The binder covers a patch formed mostly by two target helices, with hydrophobic side chains in the middle, arginines along one side, and loops and strand residues at one end. The target is a tautomerase cis-CaaD-like domain-containing protein from Actinomycetes, and the binder is a 63-residue helical minibinder. All structures and binding effects here are predicted from computer models, not measured.

Target sequence: MPLWTIYHTPNVFSDNEKSELAKSITEVYVTVGLPRFYVVTVFKEIEPSDFYVGGEQTGTAVRIVVDHIARTLPDKAGRERITQYLGRVLAPHLDRAHVHWEFHIDETSEELWMINGLVPPPMNSEAEREWARTNQSSPYPAPV

Starting binder: DEEERRRDLREMVEEFVYFAEEFRPGLDDEEMEEFMRRMAEFAGLDPREALEIFAEILEELRQ

Predicted structure:
Amino acid sequence: MPLWTIYHTPNVFSDNEKSELAKSITEVYVTVGLPRFYVVTVFKEIEPSDFYVGGEQTGTAVRIVVDHIARTLPDKAGRERITQYLGRVLAPHLDRAHVHWEFHIDETSEELWMINGLVPPPMNSEAEREWARTNQSSPYPAPV
Amino acid sequence: DEEERRRDLREMVEEFVYFAEEFRPGLDDEEMEEFMRRMAEFAGLDPREALEIFAEILEELRQ
Repeated sequence: MPLWTIYHTPNVFSDNEKSELAKSITEVYVTVGLPRFYVVTVFKEIEPSDFYVGGEQTGTAVRIVVDHIARTLPDKAGRERITQYLGRVLAPHLDRAHVHWEFHIDETSEELWMINGLVPPPMNSEAEREWARTNQSSPYPAPV
Repeated sequence: DEEERRRDLREMVEEFVYFAEEFRPGLDDEEMEEFMRRMAEFAGLDPREALEIFAEILEELRQ
């Protein structure tokens, strides 16, 4: 469900730093009861000659696309707050000298989503809680 | 200082409420308190203080 695609120039992250960031991202969603395996984090290292900011190759950069499957869309103020919250999660990992870092959130509909050949269970359903408890997908009775 | 720290915690509590509602719309206050406790533990913060601030926010919204 949450997919985080992290494009970055070389030498931004050690392996340990990637692991720590991926864990922090995952815990954000686990704290609101999503199954851990819903969260996918992908790092894509990009050669400096293929990475431009403002039309220039400008040192060390990280560009993140956060894909959410939105179950509700808050108003403008709510969207700003959600973005601020994710910024707090990212800042300890990214906010350092000479690093340009930036993210944005894309949202899509839950009807356009499949995991392991299964339609994921409704939000707050018994099946979703079971998937969270076991940390794996499993067949479940379709809701009426 | 302590005043600045508490203001920052209040902002985080407000931000978390919006985040939780995106993935769990229709949470009652008790459910939100449980998620708030989990968030505070994850962030290395005092869960009781976070819940106190949440209660303050709820009281202000009722006015």

The binder's first helix supplies most contacts. Its Phe19 and Phe23 lie on the hydrophobic patch around target Tyr29 and Val32, while its Asp8, Glu11, Glu14 and Glu15 pair with target Arg81 or Arg88. The second helix runs past target Val28 and Thr31. Mutations are always in the binder, and each step is compared with the baseline, the best design up to that point.

Step 1 combines p.Asp8Gln, p.Glu15Tyr, p.Phe16Thr and p.Glu21Tyr. The variant's predicted affinity drops sharply, and the model cannot place it reliably. Binder Asp8 and Glu15 had formed salt bridges with target Arg88, and binder Phe16 had rested on target Val32 and Tyr85. Removing charge and hydrophobic bulk together may be too much, but no single mutation can be blamed.

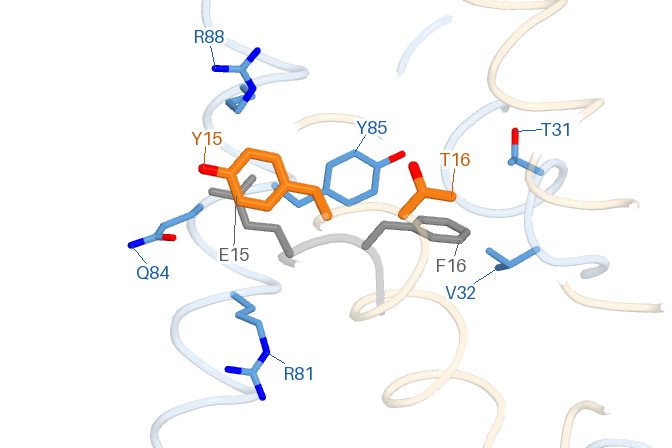
p.Glu15Tyr and p.Phe16Thr near target Val32, Tyr85 and Arg88, with old side chains gray, new ones orange and target residues blue. Dashes in these pictures mark polar contacts in a single prediction; a bond that most other predictions lack is treated as absent in the text.

If p.Arg38Thr is introduced in step 2, binding is predicted to weaken greatly. This second-helix position touches target Thr31 with either side chain. Elsewhere, binder Arg24 loses its salt bridge to target Glu128, but the contacts don't really explain so large a drop.

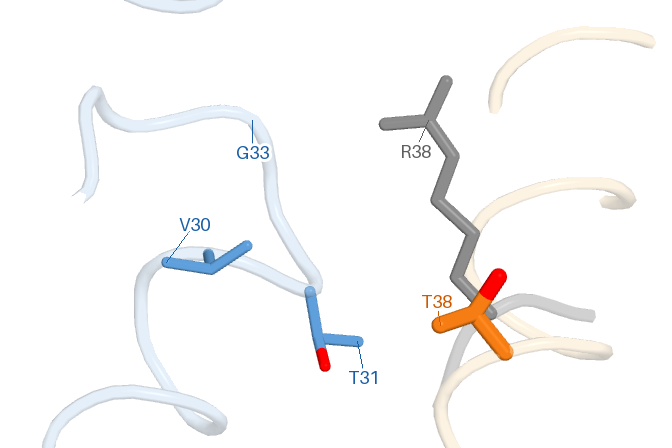
p.Arg38Thr beside target Val30, Thr31 and Gly33.

Step 3 checks p.Glu11Asp, p.Glu21Asp, p.Phe23Val and p.Phe42Tyr in silico, and the set looks like a wash. Binder Asp11 hardly reaches target Arg88, position 21 still has no lasting contact, and binder Tyr42 keeps only target Glu27 from its old patch. Binder Val23 gives up target His68 but retains target Met1, Tyr29, Val32 and Leu34, so a smaller hydrophobe may suffice there. The baseline stays.

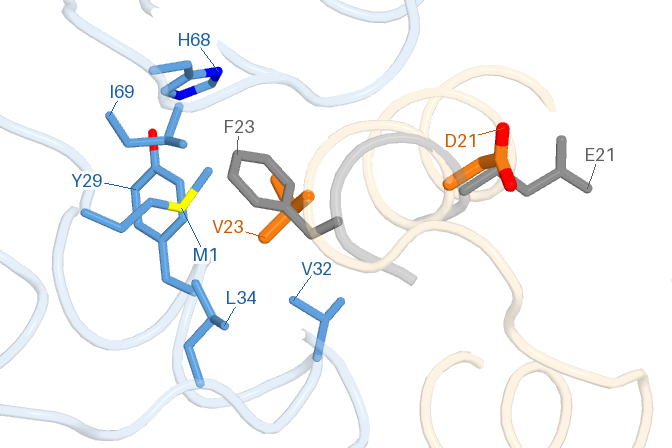
p.Phe23Val and p.Glu21Asp with target Met1, Tyr29, Val32, Leu34 and His68.

In step 4's p.Glu22Tyr variant, predicted recognition of the target improves over the baseline. The old glutamate, late in the first helix, touched target Ile82 but sat close to the like charge of target Glu107. Tyrosine hydrogen-bonds to that same Glu107, adds packing against target His68 and Pro74, and makes a backbone hydrogen bond to target Thr72. Turning a repulsion into a hydrogen bond while covering more surface probably explains the gain. This mutation is carried forward.

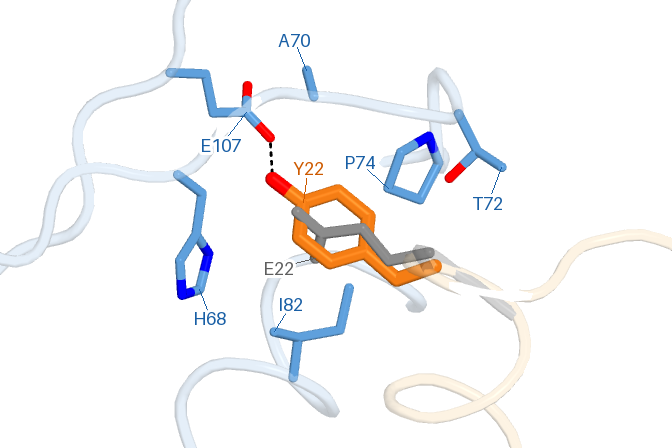
p.Glu22Tyr among target His68, Thr72, Pro74, Ile82 and Glu107.

Step 5 brings p.Glu15Arg, p.Glu21Lys, p.Phe23Tyr and p.Phe35Met, and predicted affinity falls steeply. Binder Arg15 hydrogen-bonds to target Gln84 but puts a positive charge beside target Arg88, where a salt bridge used to be. Binder Tyr23 loses target Met1 and Val32, and binder Met35 loses target Gly33. The charge reversal is a plausible culprit, though it isn't isolated.

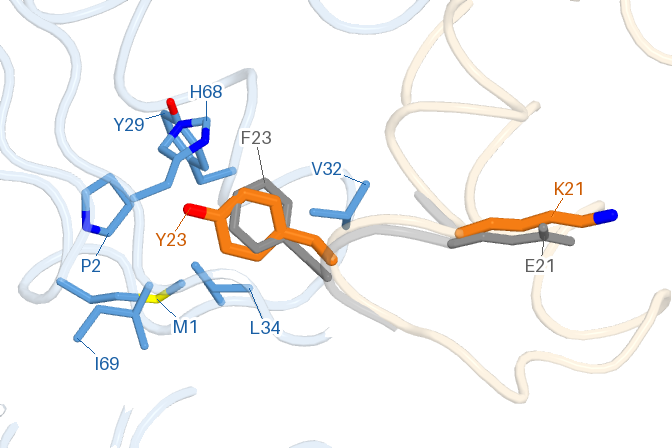
p.Phe23Tyr and p.Glu21Lys with target Met1, Tyr29, Val32, Leu34 and His68.

With p.Glu15Asp alone in step 6, binding is expected to weaken. Aspartate forms salt bridges with target Arg81 and Arg88, but no longer packs against target Gln84 or Arg88. Binder Asp8 and Glu11 also lose their pairing with target Arg88. Charge alone seems insufficient, and glutamate's extra methylene probably lets it lie along this helix.

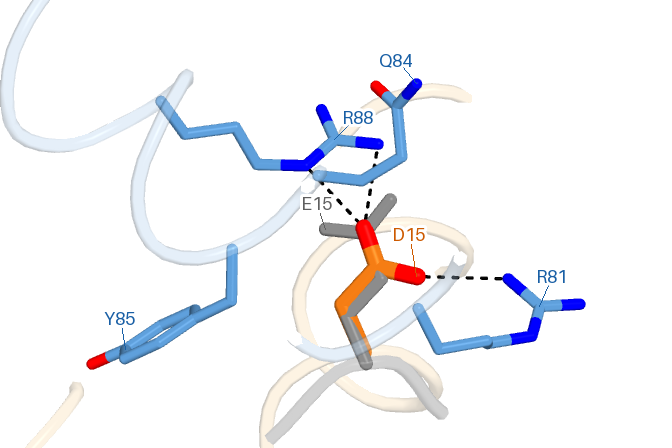
p.Glu15Asp facing target Arg81, Gln84, Tyr85 and Arg88.

Step 7 takes p.Asp8Asn, p.Phe16His, p.Phe23Gln and p.Phe35Tyr, which compute as a downgrade. Binder Asn8 leaves target Arg88, binder His16 loses target Thr31, and binder Gln23 loses target Met1 and His68, although binder Tyr35 picks up target Thr31. Polar groups may be poor replacements for phenylalanines on a largely hydrophobic surface.

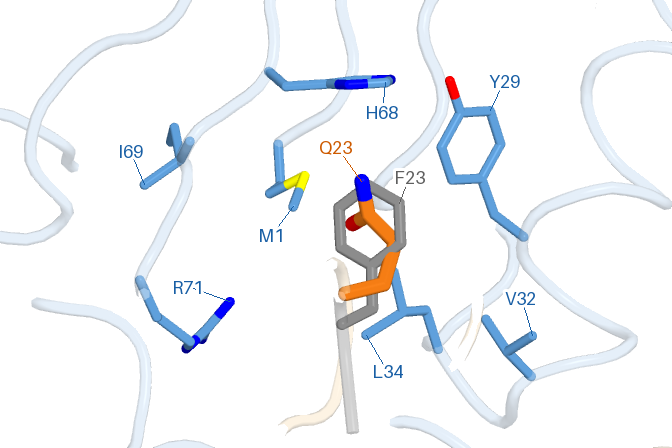
p.Phe23Gln near target Met1, Tyr29, Val32, Leu34 and His68.

For step 8, with p.Glu15Ala, p.Phe16Met, p.Glu21Asp and p.Phe42Gly, modelled recognition is far poorer than the baseline's. Binder Ala15 cannot form the salt bridge to target Arg88, and binder Met16 keeps only target Tyr85. Glycine at binder position 42 abandons target Ser24, Glu27, Val28 and Val89, and may also loosen its own helix. Any of these could contribute.

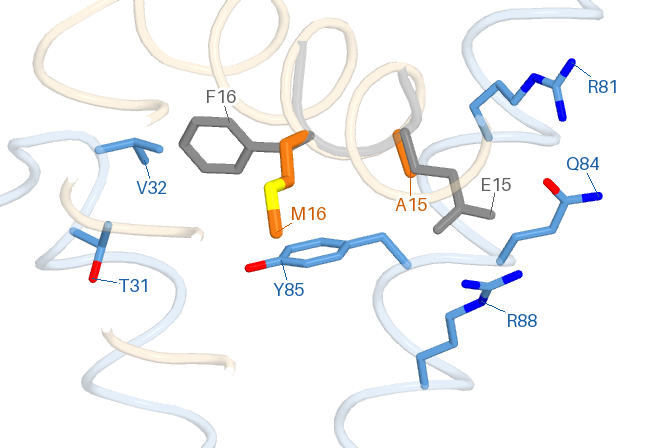
p.Glu15Ala and p.Phe16Met opposite target Val32, Arg81, Tyr85 and Arg88.

Step 9 is p.Tyr18Phe, and predicted affinity is maintained. Both rings lie against target Gly78 and Arg81, suggesting that the hydroxyl adds little. The baseline keeps its tyrosine.

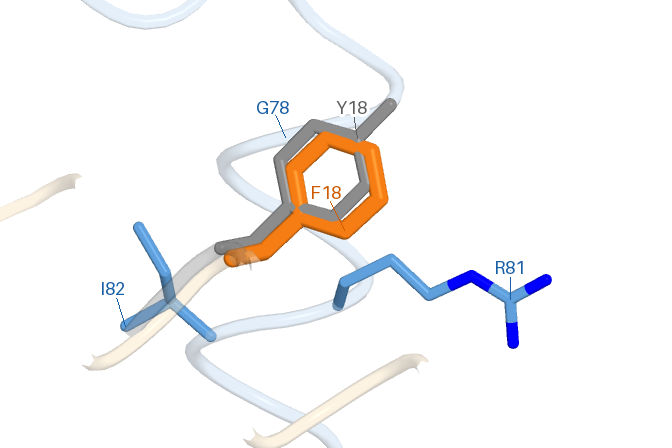
p.Tyr18Phe beside target Gly78, Arg81 and Ile82.

If p.Met12Ile, p.Ala20Lys, p.Glu21Asn and p.Phe23Met go in together as step 10, binding is predicted to weaken. Local changes are modest: binder Ile12 still touches target Arg88, binder Lys20 reaches target Val32, and binder Met23 loses only target Leu34. However, binder Asp8 and Glu11 lose their salt bridges to target Arg88, and binder Glu15 stops packing against it. The cost may lie in this indirect shift.

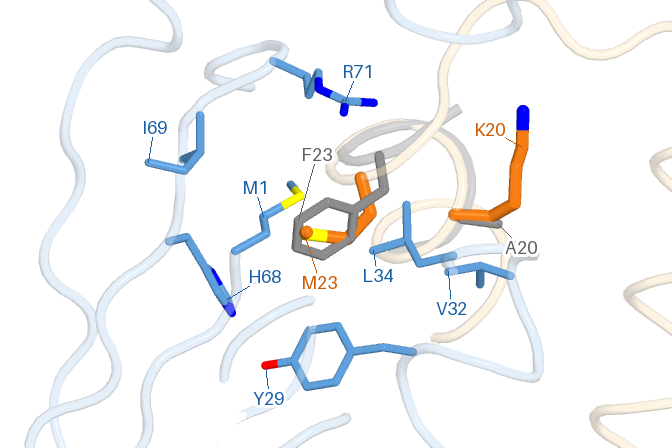
p.Phe23Met and p.Ala20Lys near target Met1, Tyr29, Val32 and Leu34.

Step 11 checks p.Phe35Tyr by itself in silico, and it looks about even. The second-helix ring stays on target Val32 and slips off target Gly33, while binder Phe42 gains target Thr31. The mutation isn't kept, but its neutrality suggests that the loss in step 7 came from the other changes.

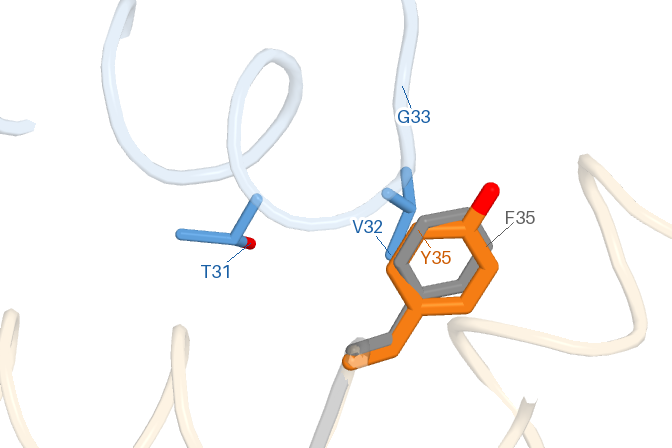
p.Phe35Tyr beside target Thr31, Val32 and Gly33.

In step 12, with p.Glu14Leu, p.Tyr18Asp, p.Arg24Gln and p.Arg38Asn, predicted recognition is better than the baseline's. Binder Leu14 packs against target Arg81, which the glutamate only grazed in the baseline. Binder Asp18 keeps the tyrosine's contacts and adds a salt bridge to that arginine, and binder Glu11 switches to it from target Arg88.

In the binder's loop, Gln24 gives up the salt bridge to target Glu128 but removes a positive charge near target Arg71, and hydrogen-bonds to the backbone of target Val32 and Asn124. Binder Asn38 still touches target Thr31. Better charge matching is a reasonable reading, though the credit belongs to the set, and all four are carried forward. Neither binder Arg38 nor the Glu128 bridge appears essential, which leaves step 2 unexplained.

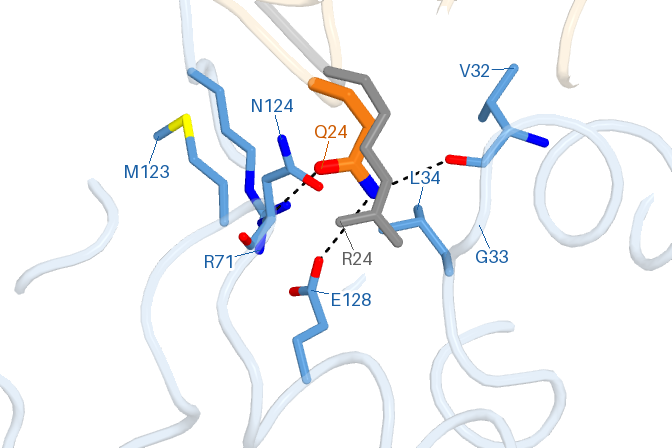
p.Arg24Gln among target Val32, Gly33, Arg71, Asn124 and Glu128.

Step 13 is p.Pro25Leu. Predicted affinity decreases dramatically, and no trustworthy bound arrangement emerges. The proline sat in the binder's loop against target Thr72 and Met123. Its ring restricts the backbone, so it may hold the turn in shape, or leucine may simply not fit.

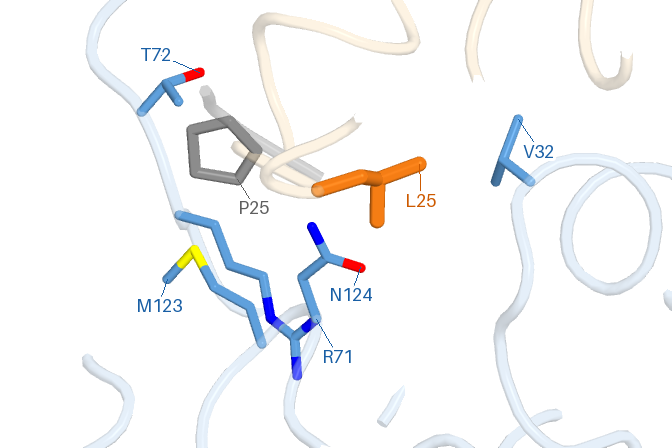
p.Pro25Leu, laid onto the earlier design's pose, near target Arg71, Thr72 and Met123.

If p.Phe19Val is introduced in step 14, binding is expected to weaken. Phenylalanine bridges the two target helices, touching Val28, Tyr29 and Val32 on one and Ile82, Tyr85 and Leu86 on the other. Valine reaches only target Ile82 and Tyr85, probably leaving the center underfilled.

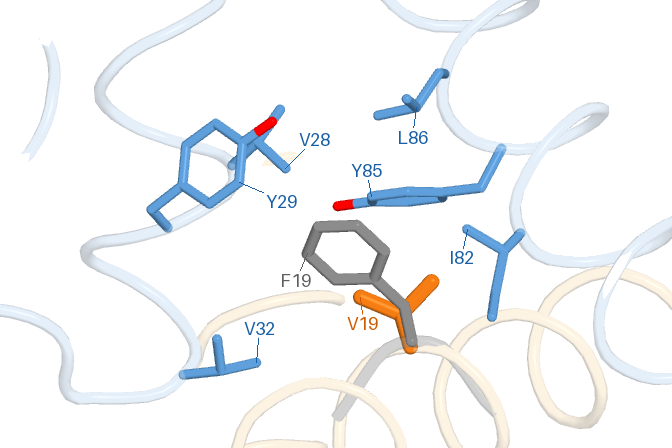
p.Phe19Val amid target Val28, Tyr29, Val32, Ile82, Tyr85 and Leu86.

Step 15 checks p.Glu15Gln, p.Phe16Tyr, p.Ala20Arg and p.Phe35Arg in silico, and they look like a major downgrade. Binder Gln15 keeps its packing but trades the salt bridge for hydrogen bonds to target Gln84 and Arg88. Binder Tyr16 and Arg35 hydrogen-bond to the backbone of target Thr31 and Val32, respectively, and binder Arg20 touches target Val32. These additions may not repay the lost charge pairing or the cost of crowding arginines onto a hydrophobic spot. Binder Glu11 and Leu14 also let go of target Arg81.

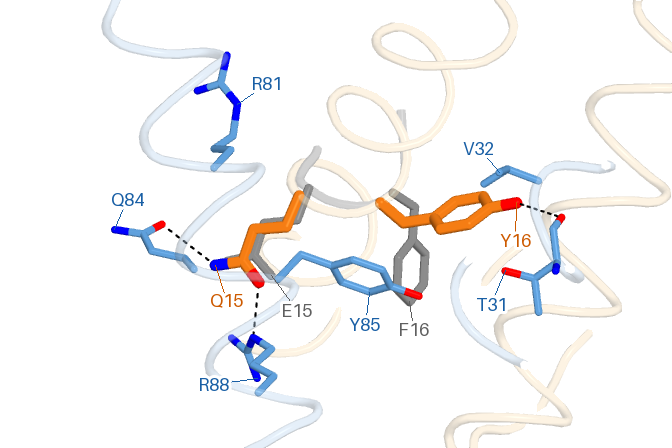
p.Glu15Gln and p.Phe16Tyr facing target Thr31, Val32, Gln84, Tyr85 and Arg88.

In step 16's p.Phe35Trp variant, computed recognition is much poorer than the baseline's. Tryptophan keeps target Val32 and Gly33 and adds target Thr31, while binder Asn38 loses that threonine. The contacts hardly account for the drop. Since tyrosine was tolerated on the previous baseline, the larger ring system may be too bulky.

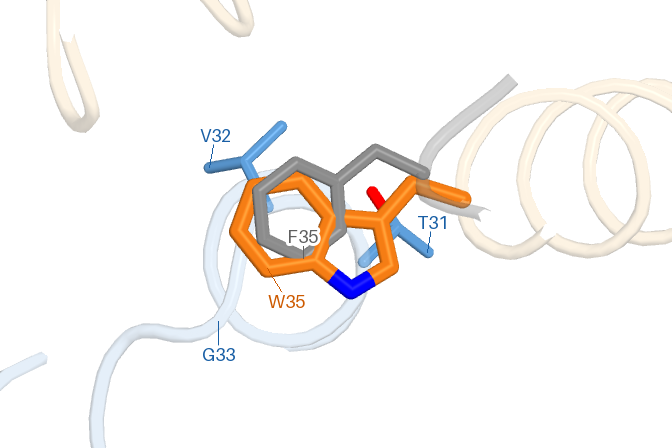
p.Phe35Trp against target Thr31, Val32 and Gly33.

Step 17 combines p.Glu15Asp, p.Phe19Thr, p.Glu21Phe and p.Phe35Gln. Predicted affinity falls heavily, and the model finds no convincing placement. Shortening binder residues 15 and 19 was already unfavorable separately, and here the phenylalanines at 19 and 35, both on target Val32, become polar. The damage plausibly accumulates.

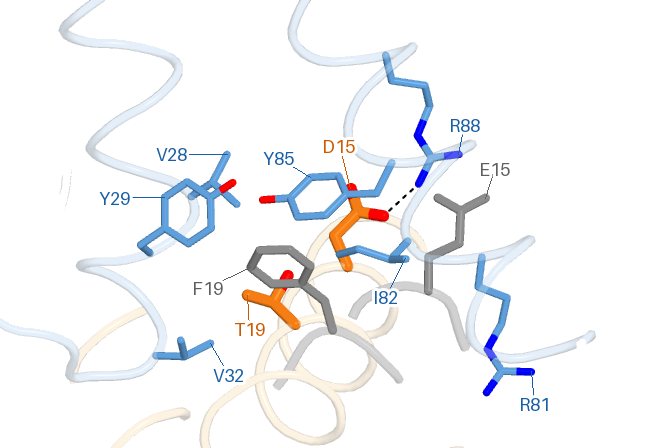
p.Phe19Thr and p.Glu15Asp near target Tyr29, Val32, Ile82, Tyr85 and Arg88.

The best design overall is the one from step 12, carrying p.Glu14Leu, p.Tyr18Asp, p.Glu22Tyr, p.Arg24Gln and p.Arg38Asn. Its interface is modelled with confidence, and it is predicted to bind far better than the starting design.

Final binder: DEEERRRDLREMVLEFVDFAEYFQPGLDDEEMEEFMRNMAEFAGLDPREALEIFAEILEELRQ

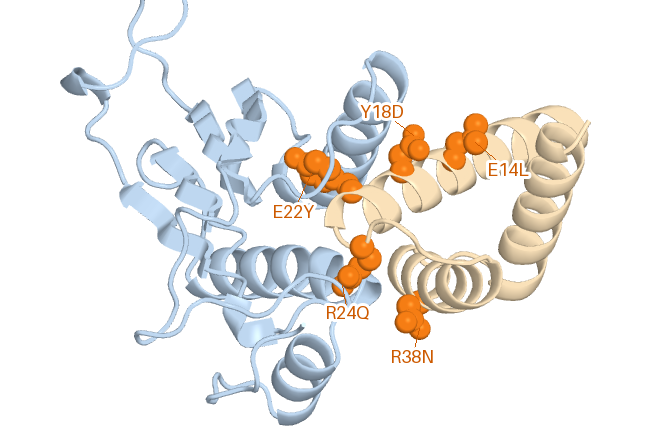
The final complex, with the target pale blue, the binder pale orange and side chains that differ from the start as orange spheres.

For this target, the predictions favor a hydrophobic center with well-matched polar groups around it. At the center, binder position 19 wants a large hydrophobe such as phenylalanine to span the target helices. Binder position 23 is best kept nonpolar, and positions 16 and 42 supply further aromatic packing, though none of these three was changed alone. Around the edge, the models favor glutamate at binder position 15 for target Arg88, tyrosine at 22 for target Glu107, proline at 25, and a ring of phenylalanine's size at 35. Binder Leu14 and Asp18 around target Arg81, with Gln24 and Asn38, are supported as a group.

The predictions argue against placing like charges beside target Glu107 or Arg88, shortening binder residues 15 or 19, and using leucine at 25, tryptophan at 35 or threonine at 38. Extra contacts alone are a poor guide, since several variants gain them and are still predicted to bind more weakly.